Interviewer: What surface does the binder cover on this target, an archaeal protein with a cyclophilin TM1367-like domain?

Designer: It lies across a patch of strands and neighboring loops, where charged side chains mix with hydrophobic ones. The minibinder meets it with its second and third helices. All structures and outcomes here come from computer prediction, with no laboratory measurement behind them.

Interviewer: The target sequence is: MNSDAGLVPITIELFSIGQINGHIIRYIAPHSADAIIDKIPFVLRGRFNFGPKKYWTLLGLGIHKGPNSKSRKHVERGDIVYNPKTDELIIVIENVEMPNKVNLIGKVSSNLELLLEAKNGLNTKILKKH

The starting binder is: NFSPVSREALARRERLRAEVARLEADPNATLADVEAVFNQADAALREVKKSDVSDEEKAIVKARFNLLFDPIDRLEEEVERRAAEAARQ

Here is the predicted structure of the unmutated complex.
């Protein structure tokens, strides 16, 4: 029932695997969220964190935005977060404490489990959903 | 050819490629060793991406760094495989 411009529907395309659906939330970390929206569409190489696979990181985003008062270390399955320390977009697969505070900028709505088929280096495309 | 920031990043890339080769030959290499090399490669590329060099130069440097990231990913898989096999035994 989200009816306004504060939520921007997106598709996360995992090349050769499928599409994850979600949205960007503009009003939690607006400088980060709006910078990401302005770059869409883009393709970046993704990879899992080292060790047990808890998040998928899109490297080299290039927005260079800082934290805000709502930045947090605890992230939950389905969160889409921006890491201001590393300038990366991250899709959370399992609840985890990040090594530094990150900005919540969106949520996955469906097909998150497709990430379990991915391998490091897989091209990942972010698109606005029509 | 390349700007000073790109030349520095590419020099770091060459040193890190040598580190990857050393780790590939080390049967005792750990996941932490691989992560350290990855973090240094990522940091070096990030310096170019945040600089004011042209988009064309950024794309060329990124492509060269991808040639480093591919063997890092393979090394990660091998180190994880060894660790899983050792835990099995």
């Amino acid at each position: 029932m989200n009816s306004d411009a504060g939520l921007v529907p997106i598709t996360i395309e995992l090349f050769s695997i499928g599409q994850i659906n979600g949205h960007i939330i503009r009003y939690i970390a607006p400088h980060s969220a709006d910078a990401i929206i302005d770059k869409i569409p883009f393709v970046l190489r993704g990879r899992f964190n080292f060790g047990p696979k808890k998040y998928w990181t899109l490297l080299g985003l290039g927005i260079h935005k800082g934290p805000n008062s709502k930045s947090r270390k605890h992230v939950e399955r389905g969160d889409i977060v921006y890491n201001p320390k590393t300038d990366e977009l991250i899709i959370v697969i399992e609840n985890v404490e990040m090594p530094n505070k990150v900005n919540l900028i969106g949520k996955v709505s469906s097909n998150l489990e497709l990430l379990l088929e991915a391998k490091n280096g897989l091209n990942t495309k972010i698109l606005k959903k029509h | 050819n390349f700007s000073p920031v790109s030349r520095e990043a590419l020099a770091r890339r060459e040193r890190l490629r040598a580190e990857v080769a050393r780790l590939e030959a080390d049967p005792n290499a750990t996941l932490a060793d691989v992560e350290a090399v990855f973090n240094q490669a990522d940091a070096a590329l990030r310096e170019v991406k945040k600089s004011d060099v042209s988009d064309e130069e950024k794309a060329i440097v990124k492509a060269r760094f991808n040639l480093l990231f591919d063997p890092i990913d393979r090394l990660e898989e091998e180190v994880e495989r060894r660790a899983a096999e050792a835990a099995r035994q």

Each mutant is compared with the incumbent, the best design so far. What does R46L do?

Designer: Binder Arg46, in helix 2, rests on target Thr86. With leucine, predicted binding is unchanged. Leu46 only grazes target Lys85, Thr86 and Asp87, while the backbone hydrogen bond from binder Lys49 to target His64 appears and binder Lys50 leaves His64. The arginine's charge seems dispensable, and the starting design stays the incumbent.

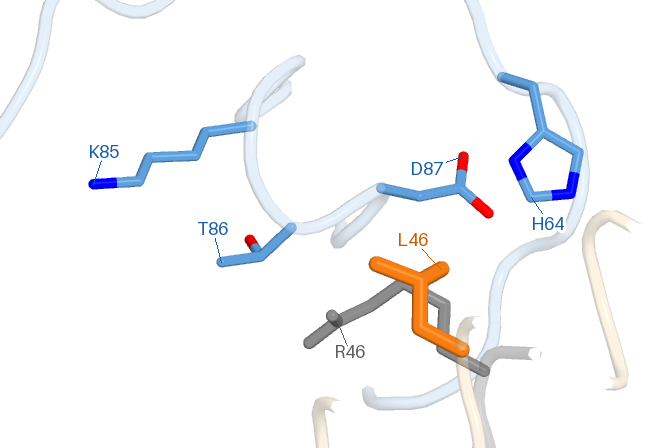
R46L is shown near target His64, Lys85, Thr86 and Asp87, with the old side chain gray, the new one orange and target residues blue. Each close-up shows one of several predicted models, with close polar atoms joined by dashes; the description keeps to bonds found in a majority of the models.

Interviewer: And R46F, with an aromatic ring replacing that arginine on Thr86?

Designer: This mutant scores below the incumbent. Phe46 just brushes target Lys85 and Thr86, and binder Lys50 loses His64. In these surroundings the rigid ring apparently finds no snug seat.

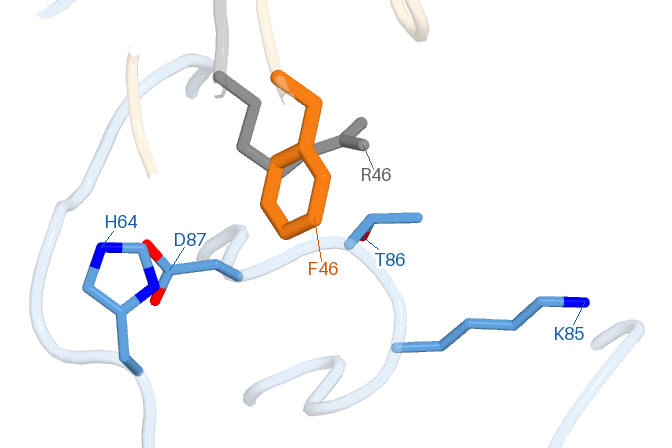
R46F is shown with target His64, Lys85, Thr86 and Asp87.

Interviewer: What about E35D?

Designer: Binder Glu35, in helix 2, lies against Phe50 in a target loop. Predicted affinity falls sharply with aspartate, and the binder can no longer be placed reliably. The charge is the same, so perhaps the shorter side chain offers too little surface to the ring.

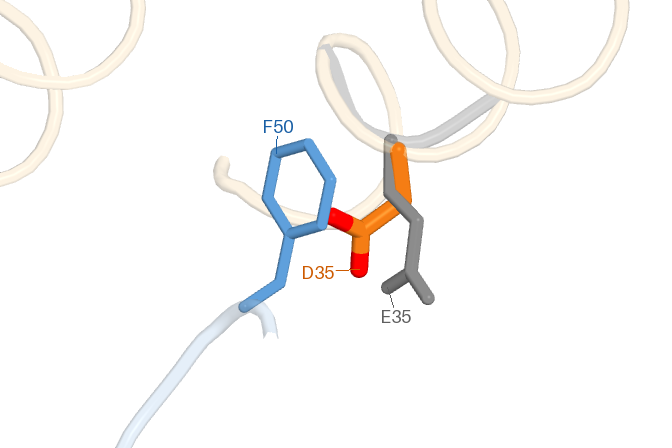
E35D is shown by target Phe50, with the mutant laid onto the earlier design's pose.

Interviewer: How does F38T fare, a turn along the helix?

Designer: Binder Phe38 nestles against target Arg47, Phe50 and Leu59. Threonine is strongly disfavored by the calculation, which finds no dependable binding arrangement. A small polar side chain probably cannot fill the space between those residues as a broad hydrophobic ring does.

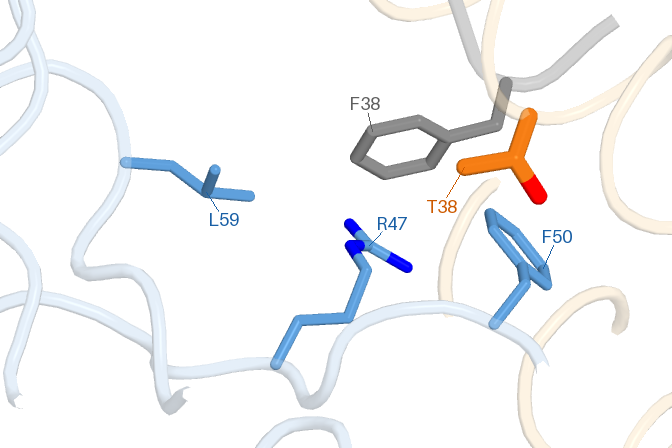
F38T is shown with target Arg47, Phe50 and Leu59.

Interviewer: What happens with N66D, in helix 3?

Designer: Binder Asn66 makes only glancing contact with target Arg45. The mutant scores about level with the incumbent. An acid near an arginine could form a salt bridge, but Asp66 holds no consistent contact with the target.

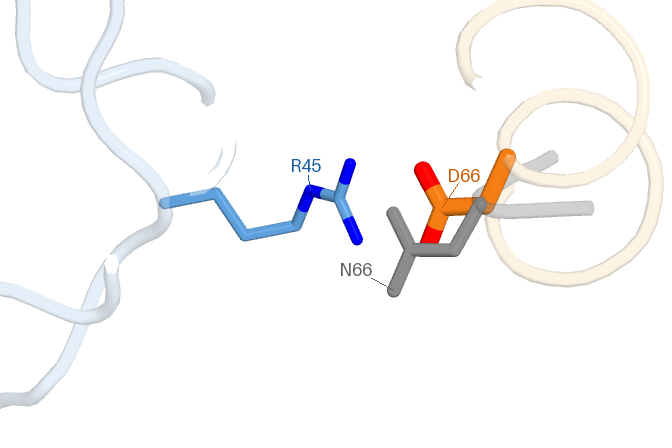
N66D is shown with target Arg45.

Interviewer: And K50Y?

Designer: Binder Lys50, in helix 2, leans on target His64. Predicted affinity holds steady with tyrosine. The ring takes over that contact, and binder Arg46 gains a salt bridge to target Glu88, with no net benefit. This spot seems to accept quite different side chains.

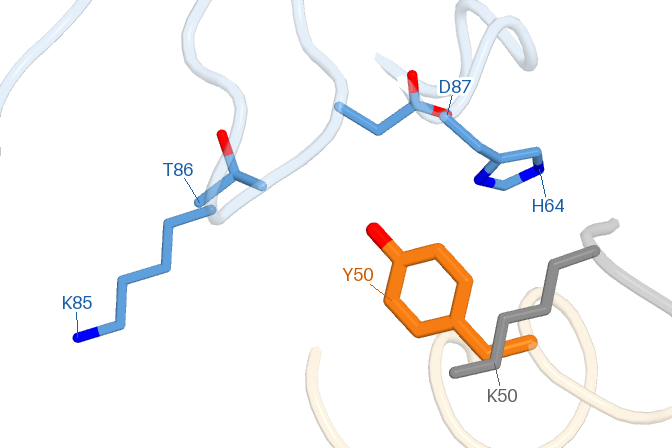
K50Y is shown with target His64, Lys85, Thr86 and Asp87.

Interviewer: What does the calculation make of L31Y?

Designer: Binder Leu31, in helix 2, also sits against target Phe50. The tyrosine mutant is a much poorer predicted binder, and its position on the target is uncertain. The longer, stiffer side chain may crowd the loop, though there is no trustworthy structure to confirm that.

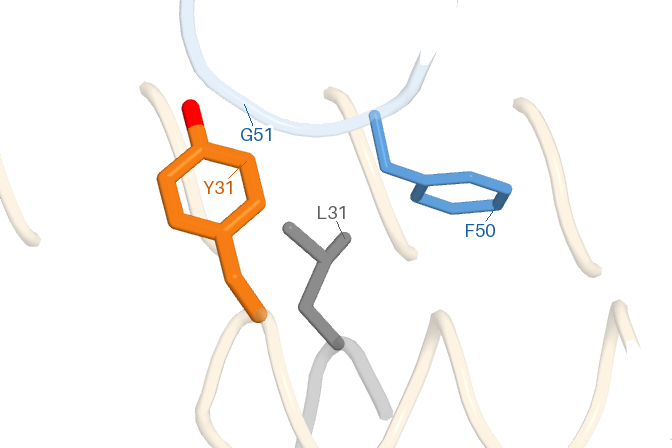
L31Y is shown with target Phe50 and Gly51.

Interviewer: What if K50A trims the lysine that leans on target His64?

Designer: Predicted binding is essentially the same. Ala50 keeps no regular contact with the target. Since lysine, tyrosine and alanine all perform alike, this side chain probably contributes little.

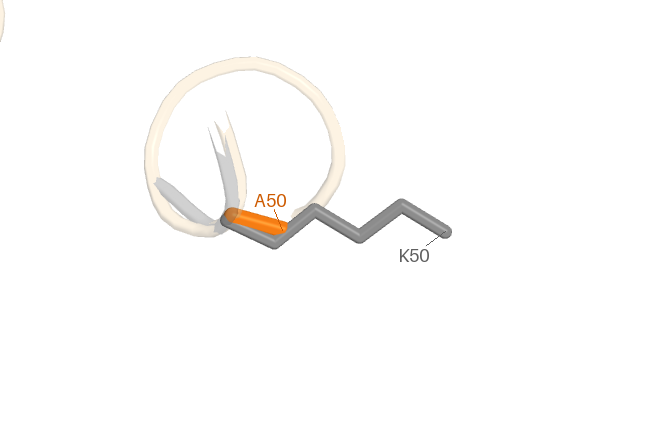
K50A is shown with the old binder laid onto the new pose, and no target residue is near enough to draw.

Interviewer: How about E76D?

Designer: Binder Glu76, in helix 3, forms a salt bridge with target Arg47, rests on Phe50 and hydrogen-bonds to Asn120. Aspartate reduces predicted binding. Yet Asp76 keeps all those interactions, while binder Arg46 gains a bridge to target Glu88 and binder Lys50 loses His64. The contacts don't clearly explain the drop, though a shorter reach might strain the geometry.

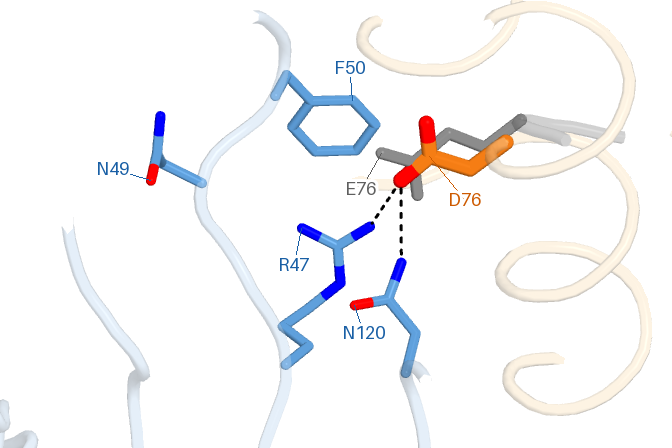
E76D is shown with target Arg47, Asn49, Phe50 and Asn120.

Interviewer: What comes of combining E35K, R46E and E80N?

Designer: In the incumbent, Glu35 lies on target Phe50, Arg46 on Thr86, and Glu80, in helix 3, skims Gly51. The combination scores far below it and has no reliable pose. Reversing the charge at 35 is a suspect, given that position's sensitivity, but an acid at 46 could also be repelled by target Asp87 and Glu88. The effects cannot be separated.

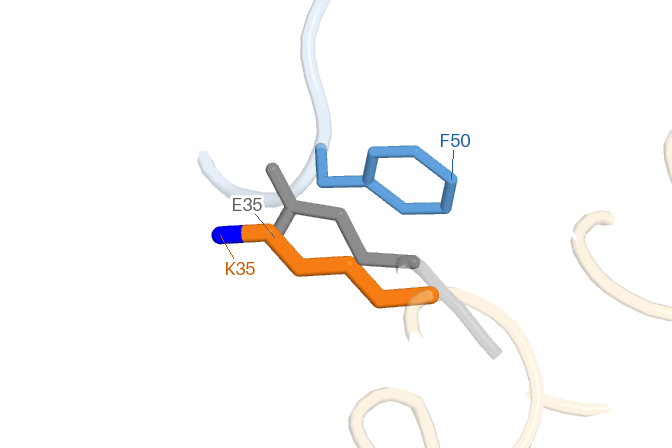
E35K, one of the combined mutations, is shown with target Phe50.

Interviewer: And P71A?

Designer: Binder Pro71 sits in helix 3 without any lasting target contact. Predicted affinity rises, and this mutant becomes the incumbent. Ala71 makes no steady contact either, but its neighbors rearrange. Binder Arg46 bridges to target Glu88 and binder Asn66 settles onto Arg45, while binder Lys50 leaves His64 and binder Asp73 loses its bridge to Arg45. Proline lacks the backbone hydrogen that helices use for bonding, so alanine plausibly lets this helix sit better.

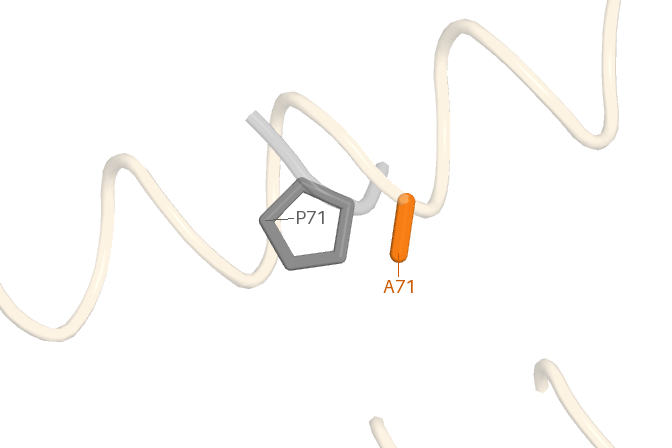
P71A is shown with no target residue close enough to draw.

Interviewer: With Ala71 carried forward, what do V34I, D73S and E80D do together?

Designer: Binder Val34, in helix 2, rests on target Phe50. Asp73, in helix 3, pairs with target Arg47 and touches Asn120, and Glu80 skims Gly51. The calculation has no real preference, so the incumbent stays. Ile34 and Ser73 only graze those partners, and Asp80 has no stable contact. The Asp73 salt bridge looks expendable here, although the mutations could be offsetting one another.

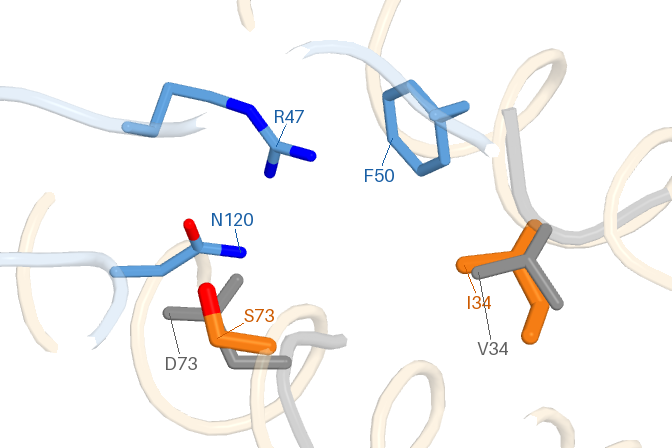
D73S and V34I are shown with target Arg47, Phe50 and Asn120.

Interviewer: What about E35Q, which keeps the length of the glutamate on target Phe50 and removes its charge?

Designer: Predicted binding is greatly reduced, and no convincing pose emerges. Length alone therefore cannot explain the position. Aspartate keeps the charge and glutamine the reach, yet both fare badly, suggesting that the two are needed together. Contact with Phe50 doesn't reveal why the charge matters.

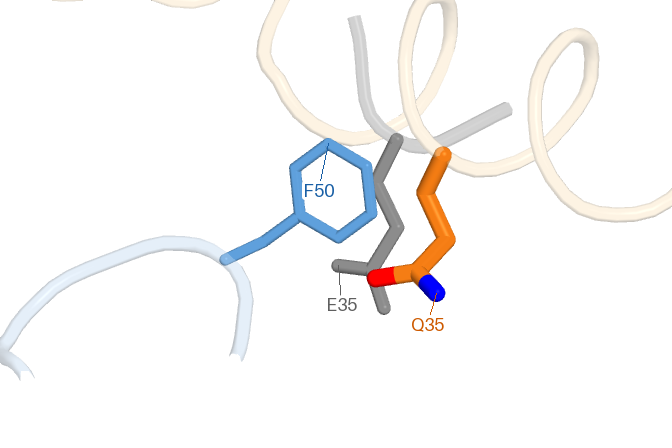
E35Q is shown with target Phe50.

Interviewer: How does D42R turn out?

Designer: Binder Asp42, in helix 2, lies close to target Glu88, another negative charge. The arginine mutant is a better predicted binder and takes over as incumbent. Arg42 forms a salt bridge with Glu88 and lies along it and Thr86, so the gain probably comes from turning repulsion into attraction. Binder Arg46 gives up its own bridge to Glu88 and its hydrogen bond to the Thr86 backbone. Meanwhile binder Phe38 gains contact with target Leu59, and binder Lys49 rests on target Gly60 and hydrogen-bonds to its backbone.

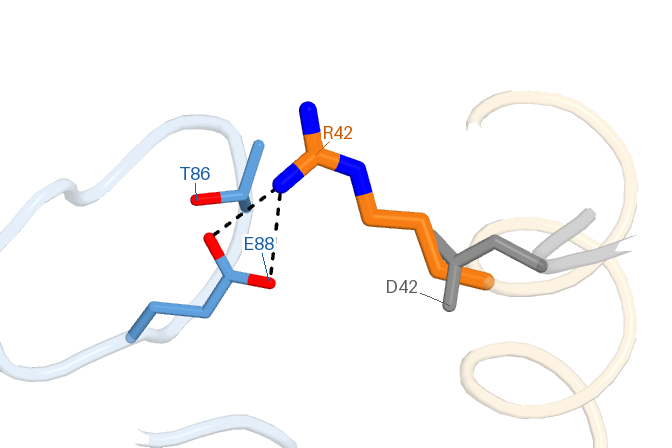
D42R is shown with target Thr86 and Glu88.

Interviewer: The incumbent now has Ala71 and Arg42. What does D52N do?

Designer: Binder Asp52 is in a loop and has no persistent contact with the target. Predicted affinity barely moves, so the mutation is not kept. Asn52 also stays clear, which presumably explains why the lost charge goes unnoticed.

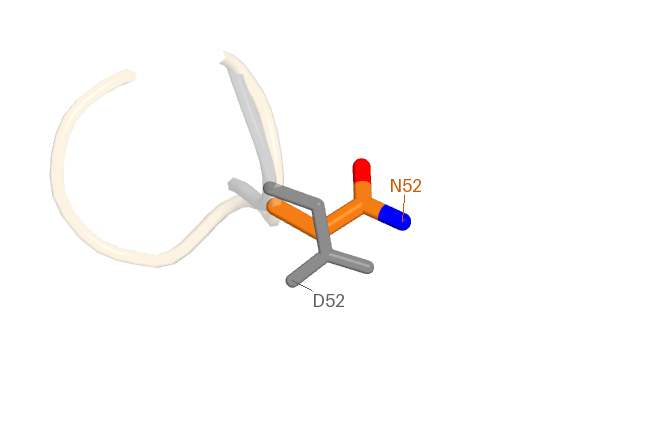
D52N is shown with no target residue within drawing range.

Interviewer: What about R46F, K49L and N66D together?

Designer: Binder Arg46 rests on target Thr86, Lys49 in helix 2 touches Gly60 and bonds to its backbone, and Asn66 only brushes Arg45. This mutant scores far above the incumbent and replaces it. Phe46 now lies against target His64, Thr86 and Asp87. Leu49 covers Gly60 and makes a backbone hydrogen bond to His64, and Asp66 sits against Arg45.

Alone in the starting design, R46F is disfavored and N66D is neutral, while K49L is never tested separately, so no single mutation gets the credit. Possibly, with Arg42 attending to Glu88, the ring and the leucine can together form a hydrophobic patch over these target loops.

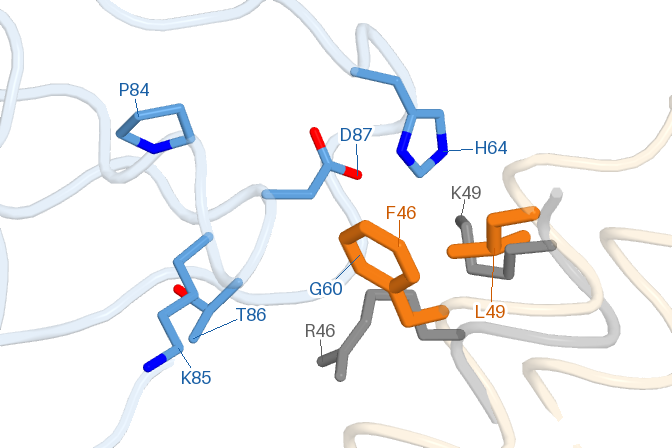
R46F and K49L are shown with target Gly60, His64, Pro84, Lys85, Thr86 and Asp87.

Interviewer: On that background, what do K62N, D70W and E76I do?

Designer: All are in helix 3. Binder Lys62 grazes target Leu44, Leu59 and Gly60, and Asp70 forms a salt bridge with Arg45. Glu76 bridges to target Arg47 and Lys53, rests on Phe50 and hydrogen-bonds to Asn120. Predicted affinity falls steeply.

Asn62 and Trp70 make no steady contact, and Ile76 keeps only Phe50. Binder Phe69 loses its packing and backbone hydrogen bond with target Arg45. Binder Asp66 trades packing on Arg45 for a salt bridge, and binder Arg74 bonds to the backbone of target Asn120, evidently without making up the loss. Removing acids that face a basic surface is the likely cause, though the blame cannot be divided.

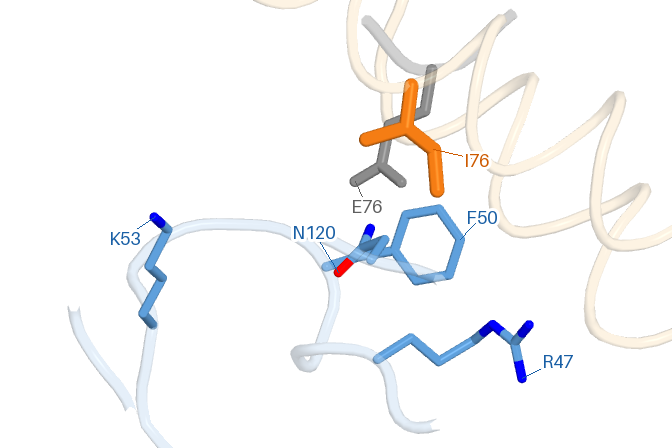
E76I is shown with target Arg47, Phe50, Lys53 and Asn120.

Interviewer: Which design comes out best overall?

Designer: The one carrying D42R, R46F, K49L, N66D and P71A. It is a far better predicted binder than the start, with a confidently modelled interface.

Its sequence is: NFSPVSREALARRERLRAEVARLEADPNATLADVEAVFNQARAALFEVLKSDVSDEEKAIVKARFDLLFDAIDRLEEEVERRAAEAARQ

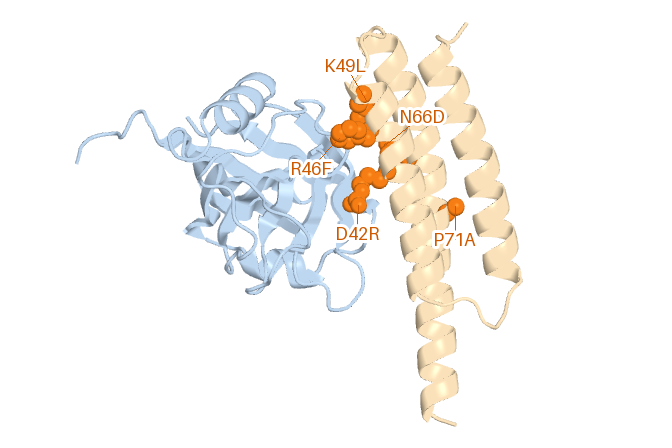
The final complex is shown with the target pale blue, the binder pale orange and the side chains that differ from the start as orange spheres.

Interviewer: So what does this target want from a binder?

Designer: Around target Phe50, the predictions favor keeping binder Leu31, a glutamate at 35 and a large hydrophobic ring at 38, with Val34 alongside. They favor arginine at 42 opposite target Glu88. Phenylalanine at 46 and leucine at 49 suit the loops by target Gly60, His64 and Thr86, at least together with Arg42 and Asp66.

In helix 3, they favor alanine over proline at 71, and acids facing target Arg45, Arg47 and Lys53, notably Asp70 and a full-length glutamate at 76. Binder Phe69 packs against target Arg45 and Leu59, though it is never varied. Binder positions 50 and 52 look tolerant.

The calculation disfavors tyrosine at 31, any tested replacement at 35, a small polar residue at 38, an acid at 42 beside target Glu88, and shortening Glu76 or stripping away the acids that face the target's basic patch.